Substitutions in a nanobody designed against a HEPN domain-containing protein

A proline, with a glycine immediately after it, marked the helical patch that this nanobody was designed to cover on a bacterial HEPN domain-containing protein. Leucines and polar and charged residues made up the rest of the site. All structures, and the effect of every sequence change, were inferred from computed predictions rather than measured.

Target sequence: MPRNAEGYYLEWLKKAEEDALSIEAILKEKGAPSTGCFLSQQMAEKYLKGLLVFHEQSFPKVHDLLQLESLLLDPEPGVGKLHQDLNFLNRYYIETRYPGDYAEFSWNECHEAYQSACRVKEFVLSKIPPH

Starting nanobody sequence: QVQLVESGGGLVQAGGSLRLSCAASGFTISKTGSGWYRQAPGKEREFVAAITSDGSSTYYADSVKGRFTISRDNAKNTVYLQMNSLKPEDTAVYYCAVAGESDADDGRFERYWGQGTQVTVSS

Backbone model:
Amino acid sequence: MPRNAEGYYLEWLKKAEEDALSIEAILKEKGAPSTGCFLSQQMAEKYLKGLLVFHEQSFPKVHDLLQLESLLLDPEPGVGKLHQDLNFLNRYYIETRYPGDYAEFSWNECHEAYQSACRVKEFVLSKIPPH
Amino acid sequence: QVQLVESGGGLVQAGGSLRLSCAASGFTISKTGSGWYRQAPGKEREFVAAITSDGSSTYYADSVKGRFTISRDNAKNTVYLQMNSLKPEDTAVYYCAVAGESDADDGRFERYWGQGTQVTVSS
């Protein structure tokens, strides 16, 4: 672990907030709802990884939010309450970006995905002191 | 080969008790937190309870708090869920879940689920 692991978790939170800003722009300017869903999964992933780093835990290169949930059960057993949000968001990760690999997602799904990501954000920030 | 086997389910009348077990093989659970989840027919799987690797902290869903107790016996590589004062709404398949490192040493983690054990609470 780097000697400054305390500050390193803030980089994850910052990157997650950049995703949130992009989602907000997509929603406001009527961009691509499938991209908004994908970024919502990414936002949640980055928040959970930030929480793992905050607890000085290593983690694999994974995008499976339920795997991250399971890793967090040790430092934060309350993370289980996010299970339905994380299971829902998991569907929006796209490992390859070939044409035809995407499902077309609705604006309603995009709004719901962002709401789930925001609940993940609120959980994570409730466990980390203010900067 | 990593396996989680849930057992202890069955049919019980409302107000009764059951104790579920989740026995792990192929890895040691003492290095990871563990959780219980459940899925009722036609519903999404939901969180029930979690316990830290050393057993020092627990967390419960509001719907089961005060009635269910999660525990672990690291010597037996097993996690338990004691369910008291059971209600018909507790009817579900119950799953345990843990995370463990793959033995490939390439940074992969595997989430492991058991096959589930059915709990049916009749009124």
């Amino acid at each position: 672990m780097p000697r400054n692991a305390e500050g390193y978790y803030l980089e994850w939170l910052k990157k997650a907030e950049e995703d949130a800003l992009s989602i907000e722009a997509i929603l406001k300017e009527k961009g691509a709802p499938s991209t908004g869903c994908f970024l919502s999964q990414q936002m949640a992933e980055k928040y959970l990884k930030g929480l793992l780093v905050f607890h000085e835990q290593s983690f694999p290169k994974v995008h499976d939010l339920l795997q991250l949930e399971s890793l967090l059960l040790d430092p934060e057993p309350g993370v289980g309450k996010l299970h339905q949000d994380l299971n829902f968001l998991n569907r929006y990760y796209i490992e390859t970006r070939y044409p035809g690999d995407y499902a077309e997602f609705s604006w309603n799904e995009c709004h719901e995905a962002y709401q789930s990501a925001c609940r993940v954000k609120e959980f994570v920030l409730s466990k980390i002191p203010p900067h | 080969q990593v396996q989680l086997v849930e057992s202890g389910g069955g049919l019980v009348q409302a107000g009764g008790s059951l104790r579920l077990s989740c026995a792990a093989s192929g890895f040691t659970i003492s290095k990871t937190g563990s959780g219980w989840y459940r899925q009722a027919p036609g519903k999404e799987r939901e969180f029930v309870a979690a316990i830290t690797s050393d057993g020092s902290s627990t967390y419960y869903a509001d719907s089961v708090k005060g009635r269910f107790t999660i525990s672990r016996d690291n010597a037996k590589n097993t996690v338990y869920l004691q369910m008291n004062s059971l209600k018909p709404e507790d009817t579900a398949v119950y799953y345990c879940a843990v995370a463990g490192e793959s033995d490939a040493d390439d940074g992969r983690f595997e989430r492991y689920w058991g096959q589930g054990t059915q709990v049916t609470v009749s009124s």

Residues were numbered sequentially along each chain, not by an antibody scheme. All substitutions were in the binder, and each variant was built on and compared with the incumbent, the best design up to that point.

The G33→L, Y59→R variant was predicted to lose much of its affinity. G33 in CDR1 had grazed target L73 and D74, and Y59 in CDR2 had rested against target P77 and G78, but the variant could not be placed reliably. Leucine may have crowded a spot suited to glycine, or arginine may have been repelled by the nearby target K81. The two effects could not be separated.

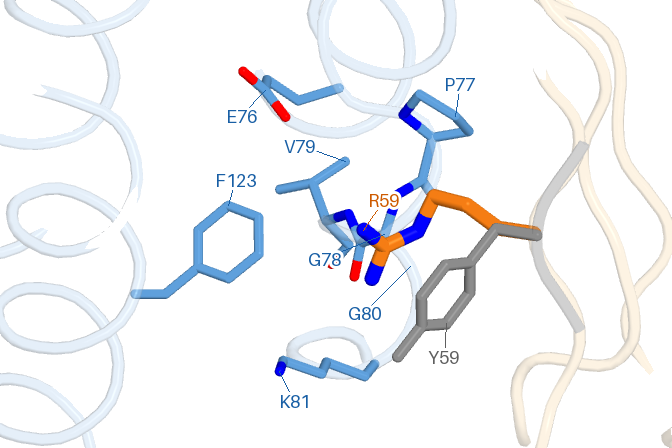
Y59→R, overlaid on the earlier pose near target P77, G78 and K81, with the old side chain gray, the new one orange and target residues blue. Each close-up shows one of several predicted models, with close polar atoms joined by dashes; the text counts only contacts that most of the models share.

With T58→I and D103→S, the binder was expected to bind more tightly, and this variant became the incumbent. Neither position 58 in CDR2 nor position 103 in CDR3 touched the target consistently, before or after, so the contacts did not explain the gain.

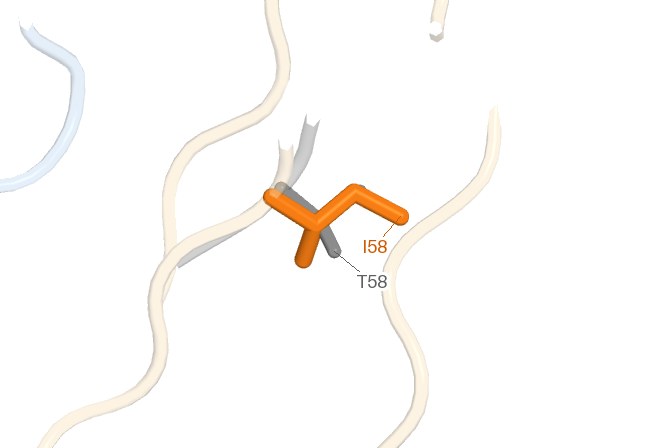
T58→I, with no target residue close enough to be drawn.

The G35→F variant bound far worse in the prediction. G35 in CDR1 had only brushed target L73, and with phenylalanine no dependable binding arrangement emerged. That light contact probably did not signal spare room, since an aromatic ring needs much more space than glycine's hydrogen.

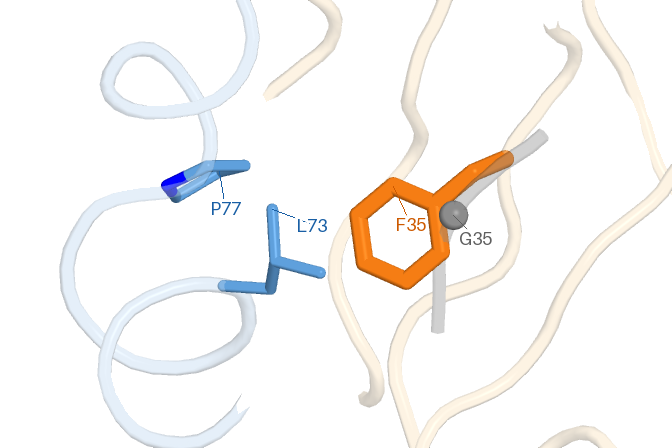
G35→F beside target L73 and P77.

Judged against the incumbent, the A50→F variant's modelled hold on the target was far looser. The methyl group of A50 in CDR2 had sat against target P77, whereas the variant's position on the target was uncertain. Phenylalanine suits proline chemically, so the likelier difficulty was its size.

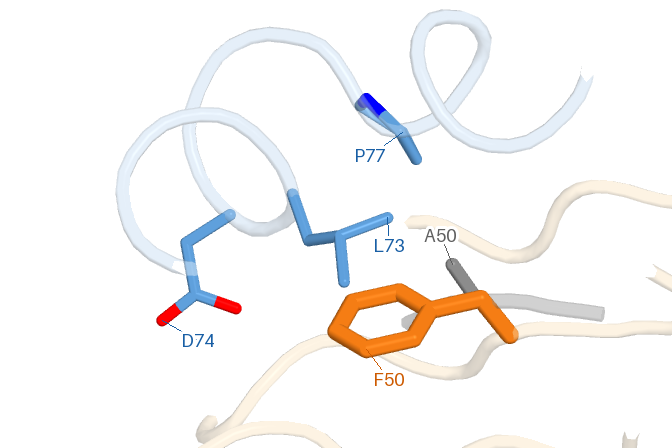
A50→F beside target L73, D74 and P77.

The Y59→N variant was expected to bind more tightly than the incumbent, which it replaced. Asparagine kept tyrosine's contacts with target P77 and G78, and binder framework residue D62 gained a salt bridge to target K81. The shorter polar side chain may have given the lysine room to reach that aspartate.

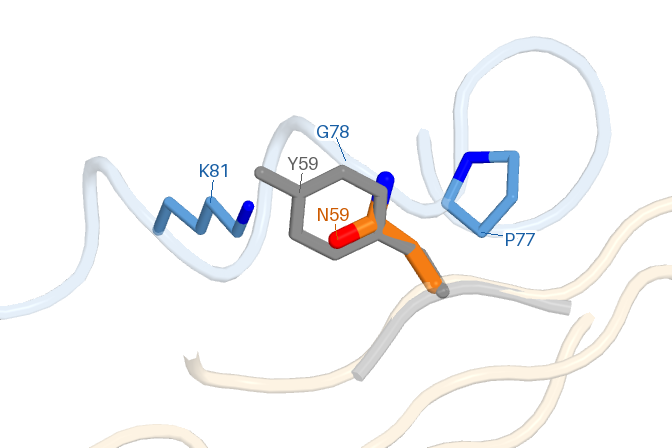
Y59→N beside target P77, G78 and K81.

The I51→F, R111→P variant lost predicted affinity and was set aside. Position 51 in CDR2 only skimmed target L73 and P77 with either residue. R111 in CDR3 had lain along target L66 and S70, hydrogen-bonded to the L66 backbone and to S70, and formed a salt bridge with target E69. Proline kept only the packing against S70.

Elsewhere, binder A50 and A99 gained contact with target L73, and binder G100 made a backbone hydrogen bond to target S70, while binder Y37 and A99 stopped packing against target E69 and S70, respectively. The lost polar bonds may have outweighed the gains, although I51→F could also have contributed.

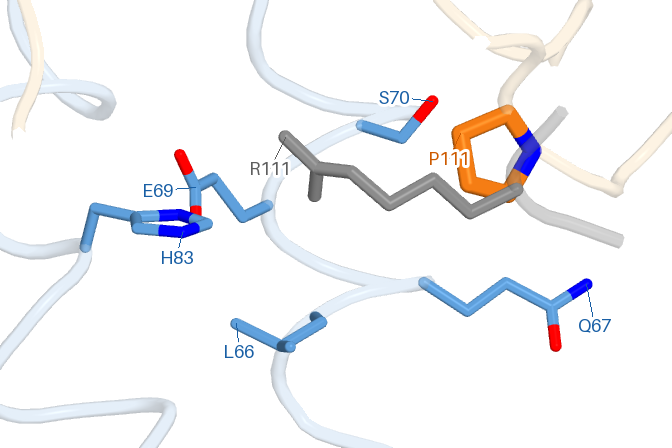
R111→P among target L66, Q67, E69, S70 and H83.

With N59→Y and R111→I, the binder was expected to bind far less tightly. Tyrosine lay against target P77, G78 and K81. Isoleucine touched target Q67 and S70 but could make none of arginine's polar bonds. Binder R45 also lost its backbone hydrogen bond to target Q84, and binder S57 its contact with target P77. These scattered losses suggested a shifted fit, attributable to neither substitution alone.

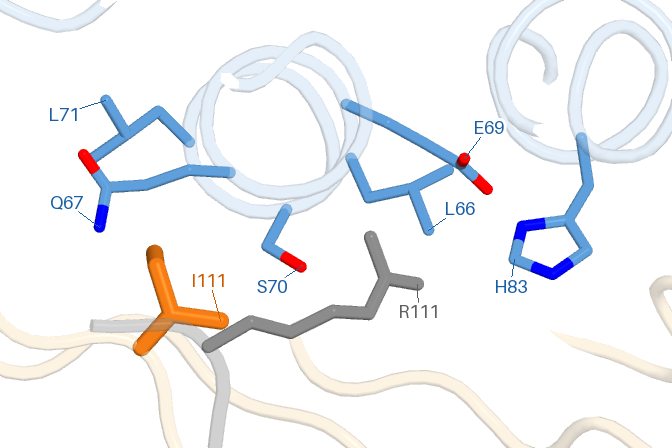
R111→I among target L66, Q67, E69, S70 and L71.

For the A50→R, I58→L variant, the prediction was much poorer binding. A50 had met target P77 directly and I58 only marginally, and the variant gave no trustworthy complex. A long, charged side chain facing the proline was the likelier cause, given the result with phenylalanine at position 50, but I58→L was not tested alone.

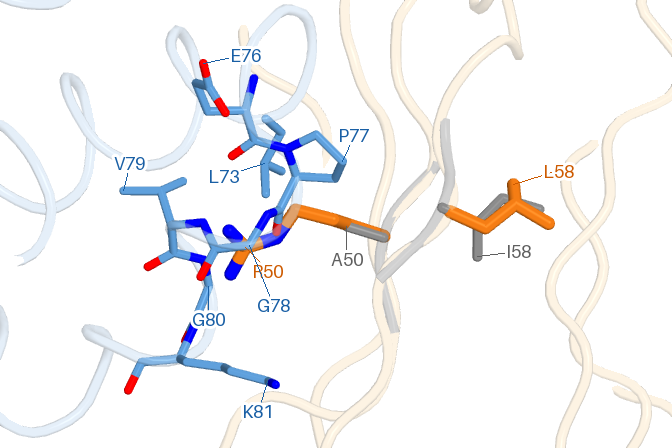
A50→R and I58→L, overlaid on the earlier pose near target L73, E76, P77 and G78.

The T52→N variant's modelled hold was firmer than the incumbent's, and it was carried forward. Threonine in CDR2 had contacted target D74 and P77, whereas asparagine contacted only D74. An unbranched amide may have sat more comfortably beside the aspartate, but no new bond appeared to account for the improvement.

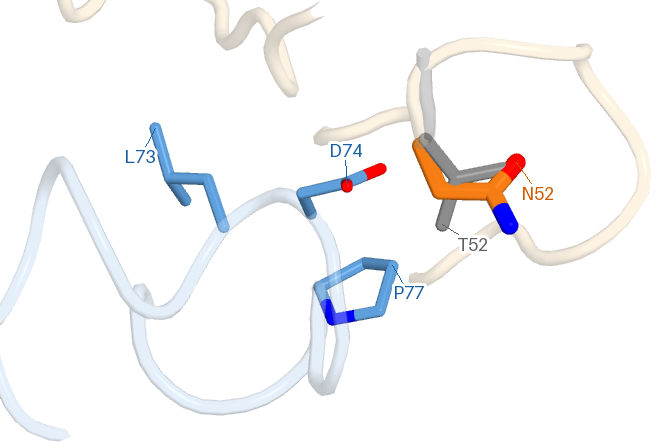
T52→N beside target L73, D74 and P77.

The S34→V, R111→L variant was expected to bind about as well as the incumbent, which was retained. Position 34 in CDR1 stayed at the fringe of target L73. In this incumbent, R111 had hydrogen-bonded to the target L66 backbone and touched target S70, without the E69 salt bridge. Leucine instead leaned against L66. Hydrophobic contact may have compensated for the lost bond, and arginine was evidently dispensable in this combination.

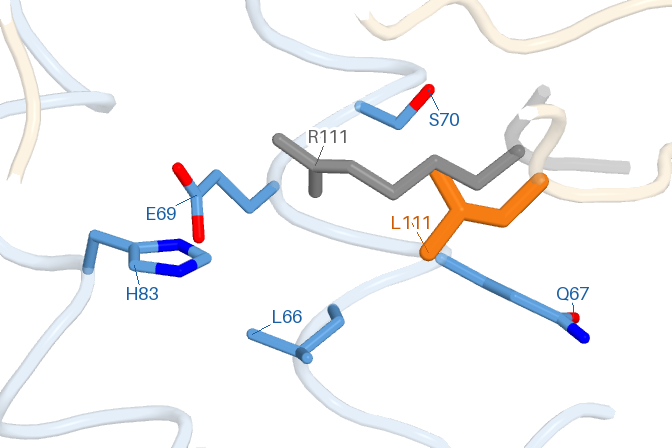
R111→L among target L66, Q67, E69, S70 and H83.

The I58→T variant roughly kept its predicted affinity, leaving the incumbent unchanged. Both residues made only glancing contact with target P77, although binder S57 lost its contact with that proline. This neutral reversal suggested that the earlier joint gain owed more to D103→S, with the caveat that the surrounding sequence had since changed.

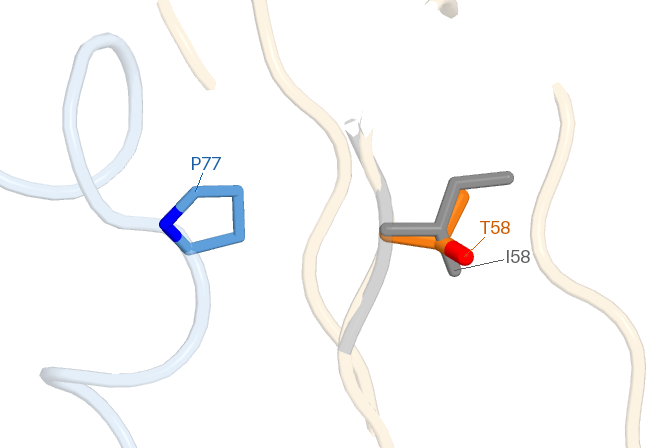
I58→T beside target P77.

With G33→H and I51→Y, the binder was expected to bind far less tightly. G33 had been at the edge of target L73 and D74, and I51 at the edge of target L73 and P77. The variant had no reliable placement. Either ring might have crowded this region, although this was the second severe loss to involve an enlarged position 33.

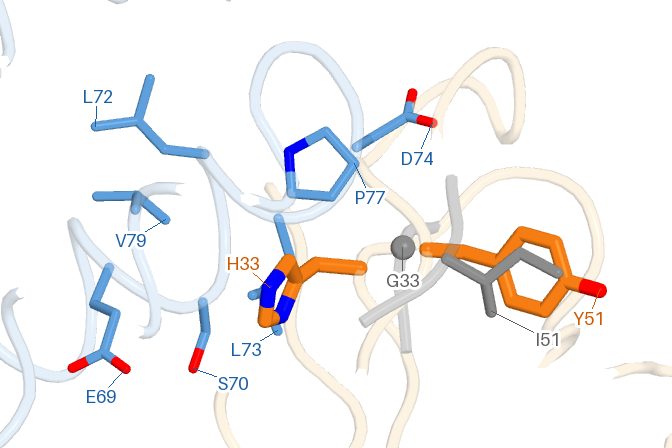
G33→H and I51→Y, overlaid on the earlier pose near target L73, D74 and P77.

The N59→Y, R108→D variant bound about the same in the prediction and was not adopted. N59 had by now acquired a hydrogen bond to target K81. Tyrosine replaced it with packing against the lysine and still covered target P77 and G78, but the salt bridge from binder D62 to K81 disappeared. Position 108 in CDR3 made no lasting target contact with either charge. Since asparagine had earlier outperformed tyrosine, either R108→D compensated indirectly or that advantage depended on the background.

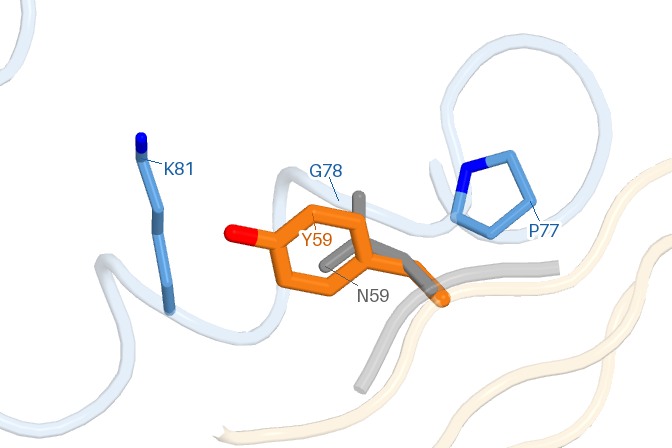
N59→Y beside target P77, G78 and K81.

Against the incumbent, the N59→S, F109→G variant's modelled hold was neither clearly firmer nor looser, so the incumbent stayed. Serine touched target P77 but not G78 or K81, and binder D62 again lost its salt bridge. F109 in CDR3 had lain against target L71 and made a backbone hydrogen bond to target Q67, whereas glycine merely grazed target D64 and Q67. The contacts did not explain why these losses were tolerated.

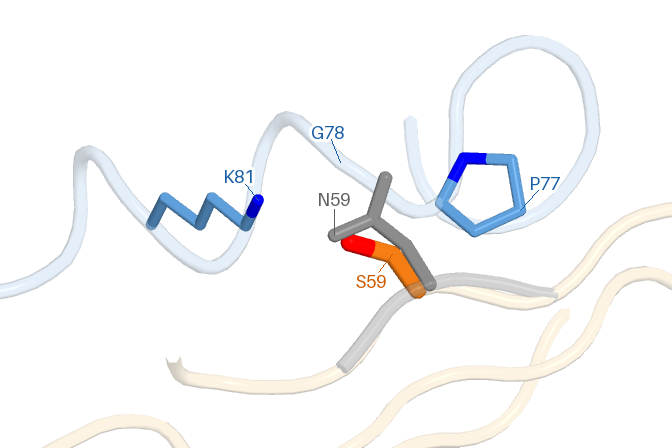
N59→S beside target P77, G78 and K81.

The N52→F, S53→A variant was expected to bind far less tightly than the incumbent. N52 had rested on target D74, and S53 in CDR2 had hydrogen-bonded to it through both backbone and side chain. The variant could not be positioned with confidence. Removing a hydroxyl while adding a bulky ring plausibly left the carboxylate short of polar partners, though neither change was isolated.

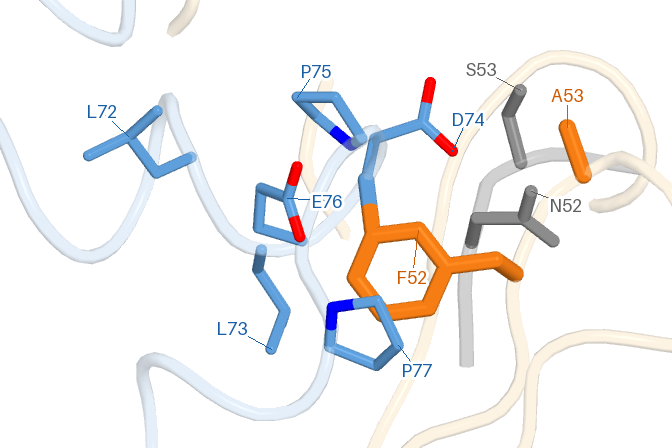
N52→F and S53→A beside target L73, D74, P75 and P77.

The A50→F variant, remade on the current incumbent, again suffered a large predicted loss of affinity. Alanine had still been in contact with target P77, and phenylalanine again left the complex uncertain. The intervening changes at positions 52 and 59 had apparently opened no room for a ring.

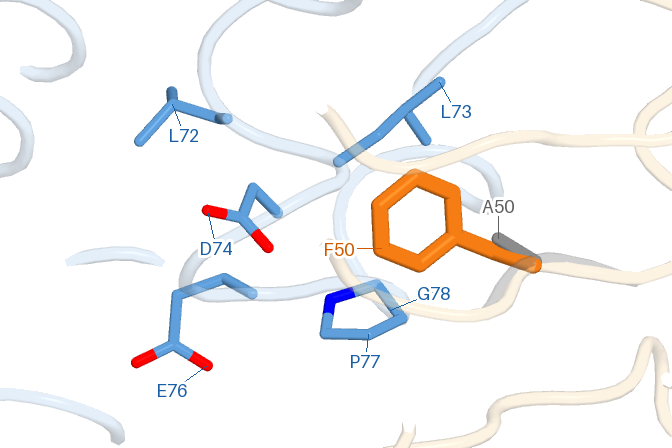
A50→F, overlaid on the earlier pose near target L73, D74, P77 and G78.

With S57→L, the binder was expected to bind less tightly, and the substitution was dropped. Both serine and leucine at this CDR2 position contacted target P77, so the larger side chain found no new partner. The contacts gave no clear reason for the loss, although a small polar residue may have suited the loop better.

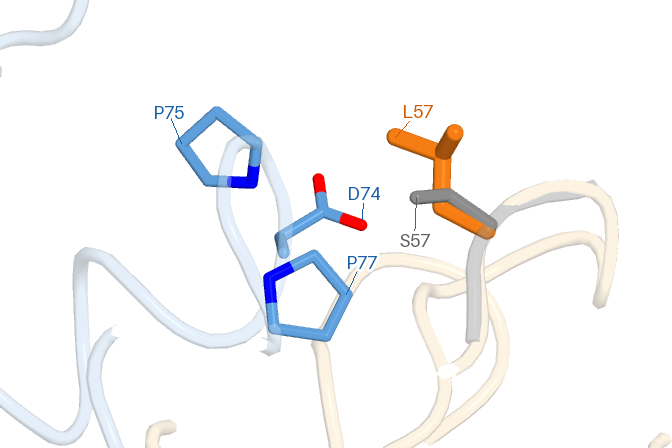
S57→L beside target D74, P75 and P77.

The best design overall carried T52→N, T58→I, Y59→N and D103→S. It was predicted to bind far better than the starting nanobody, with a confidently modelled interface.

Final nanobody sequence: QVQLVESGGGLVQAGGSLRLSCAASGFTISKTGSGWYRQAPGKEREFVAAINSDGSSINYADSVKGRFTISRDNAKNTVYLQMNSLKPEDTAVYYCAVAGESSADDGRFERYWGQGTQVTVSS

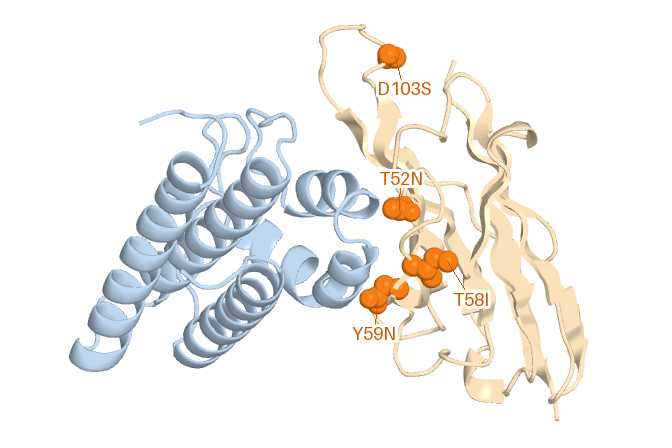
The whole final complex, with the target pale blue, the binder pale orange and side chains that differ from the start as orange spheres.

The predictions favored small or modest side chains around target P77, namely alanine at binder position 50, serine at 57 and asparagine at 59. At target D74 they favored the polar pair N52 and S53. Binder N59 and D62 offered target K81 a hydrogen bond and a salt bridge, despite the like charge of binder K65 nearby, although some variants lacking both bonds fared about as well.

The framework carried the rest of the interface alongside CDR3. Binder Y37 hydrogen-bonded to target E69 and joined R45 and W113 around target H83, R45 also bonded to target Q84, and F47 covered target G80 and K81. None of these was varied, so their importance was inferred from contacts alone. In CDR3, A99, F109 and R111 met the target helix from L66 to L71. Variants with glycine at 109 or leucine at 111 were tolerated, whereas those with proline or isoleucine at 111 fared worse, always alongside another substitution.

Above all, the predictions disfavored added bulk facing target L73, D74 and P77. The evidence was direct for phenylalanine at binder positions 35 and 50 and leucine at 57, and came from paired substitutions at 33, 51 and 52.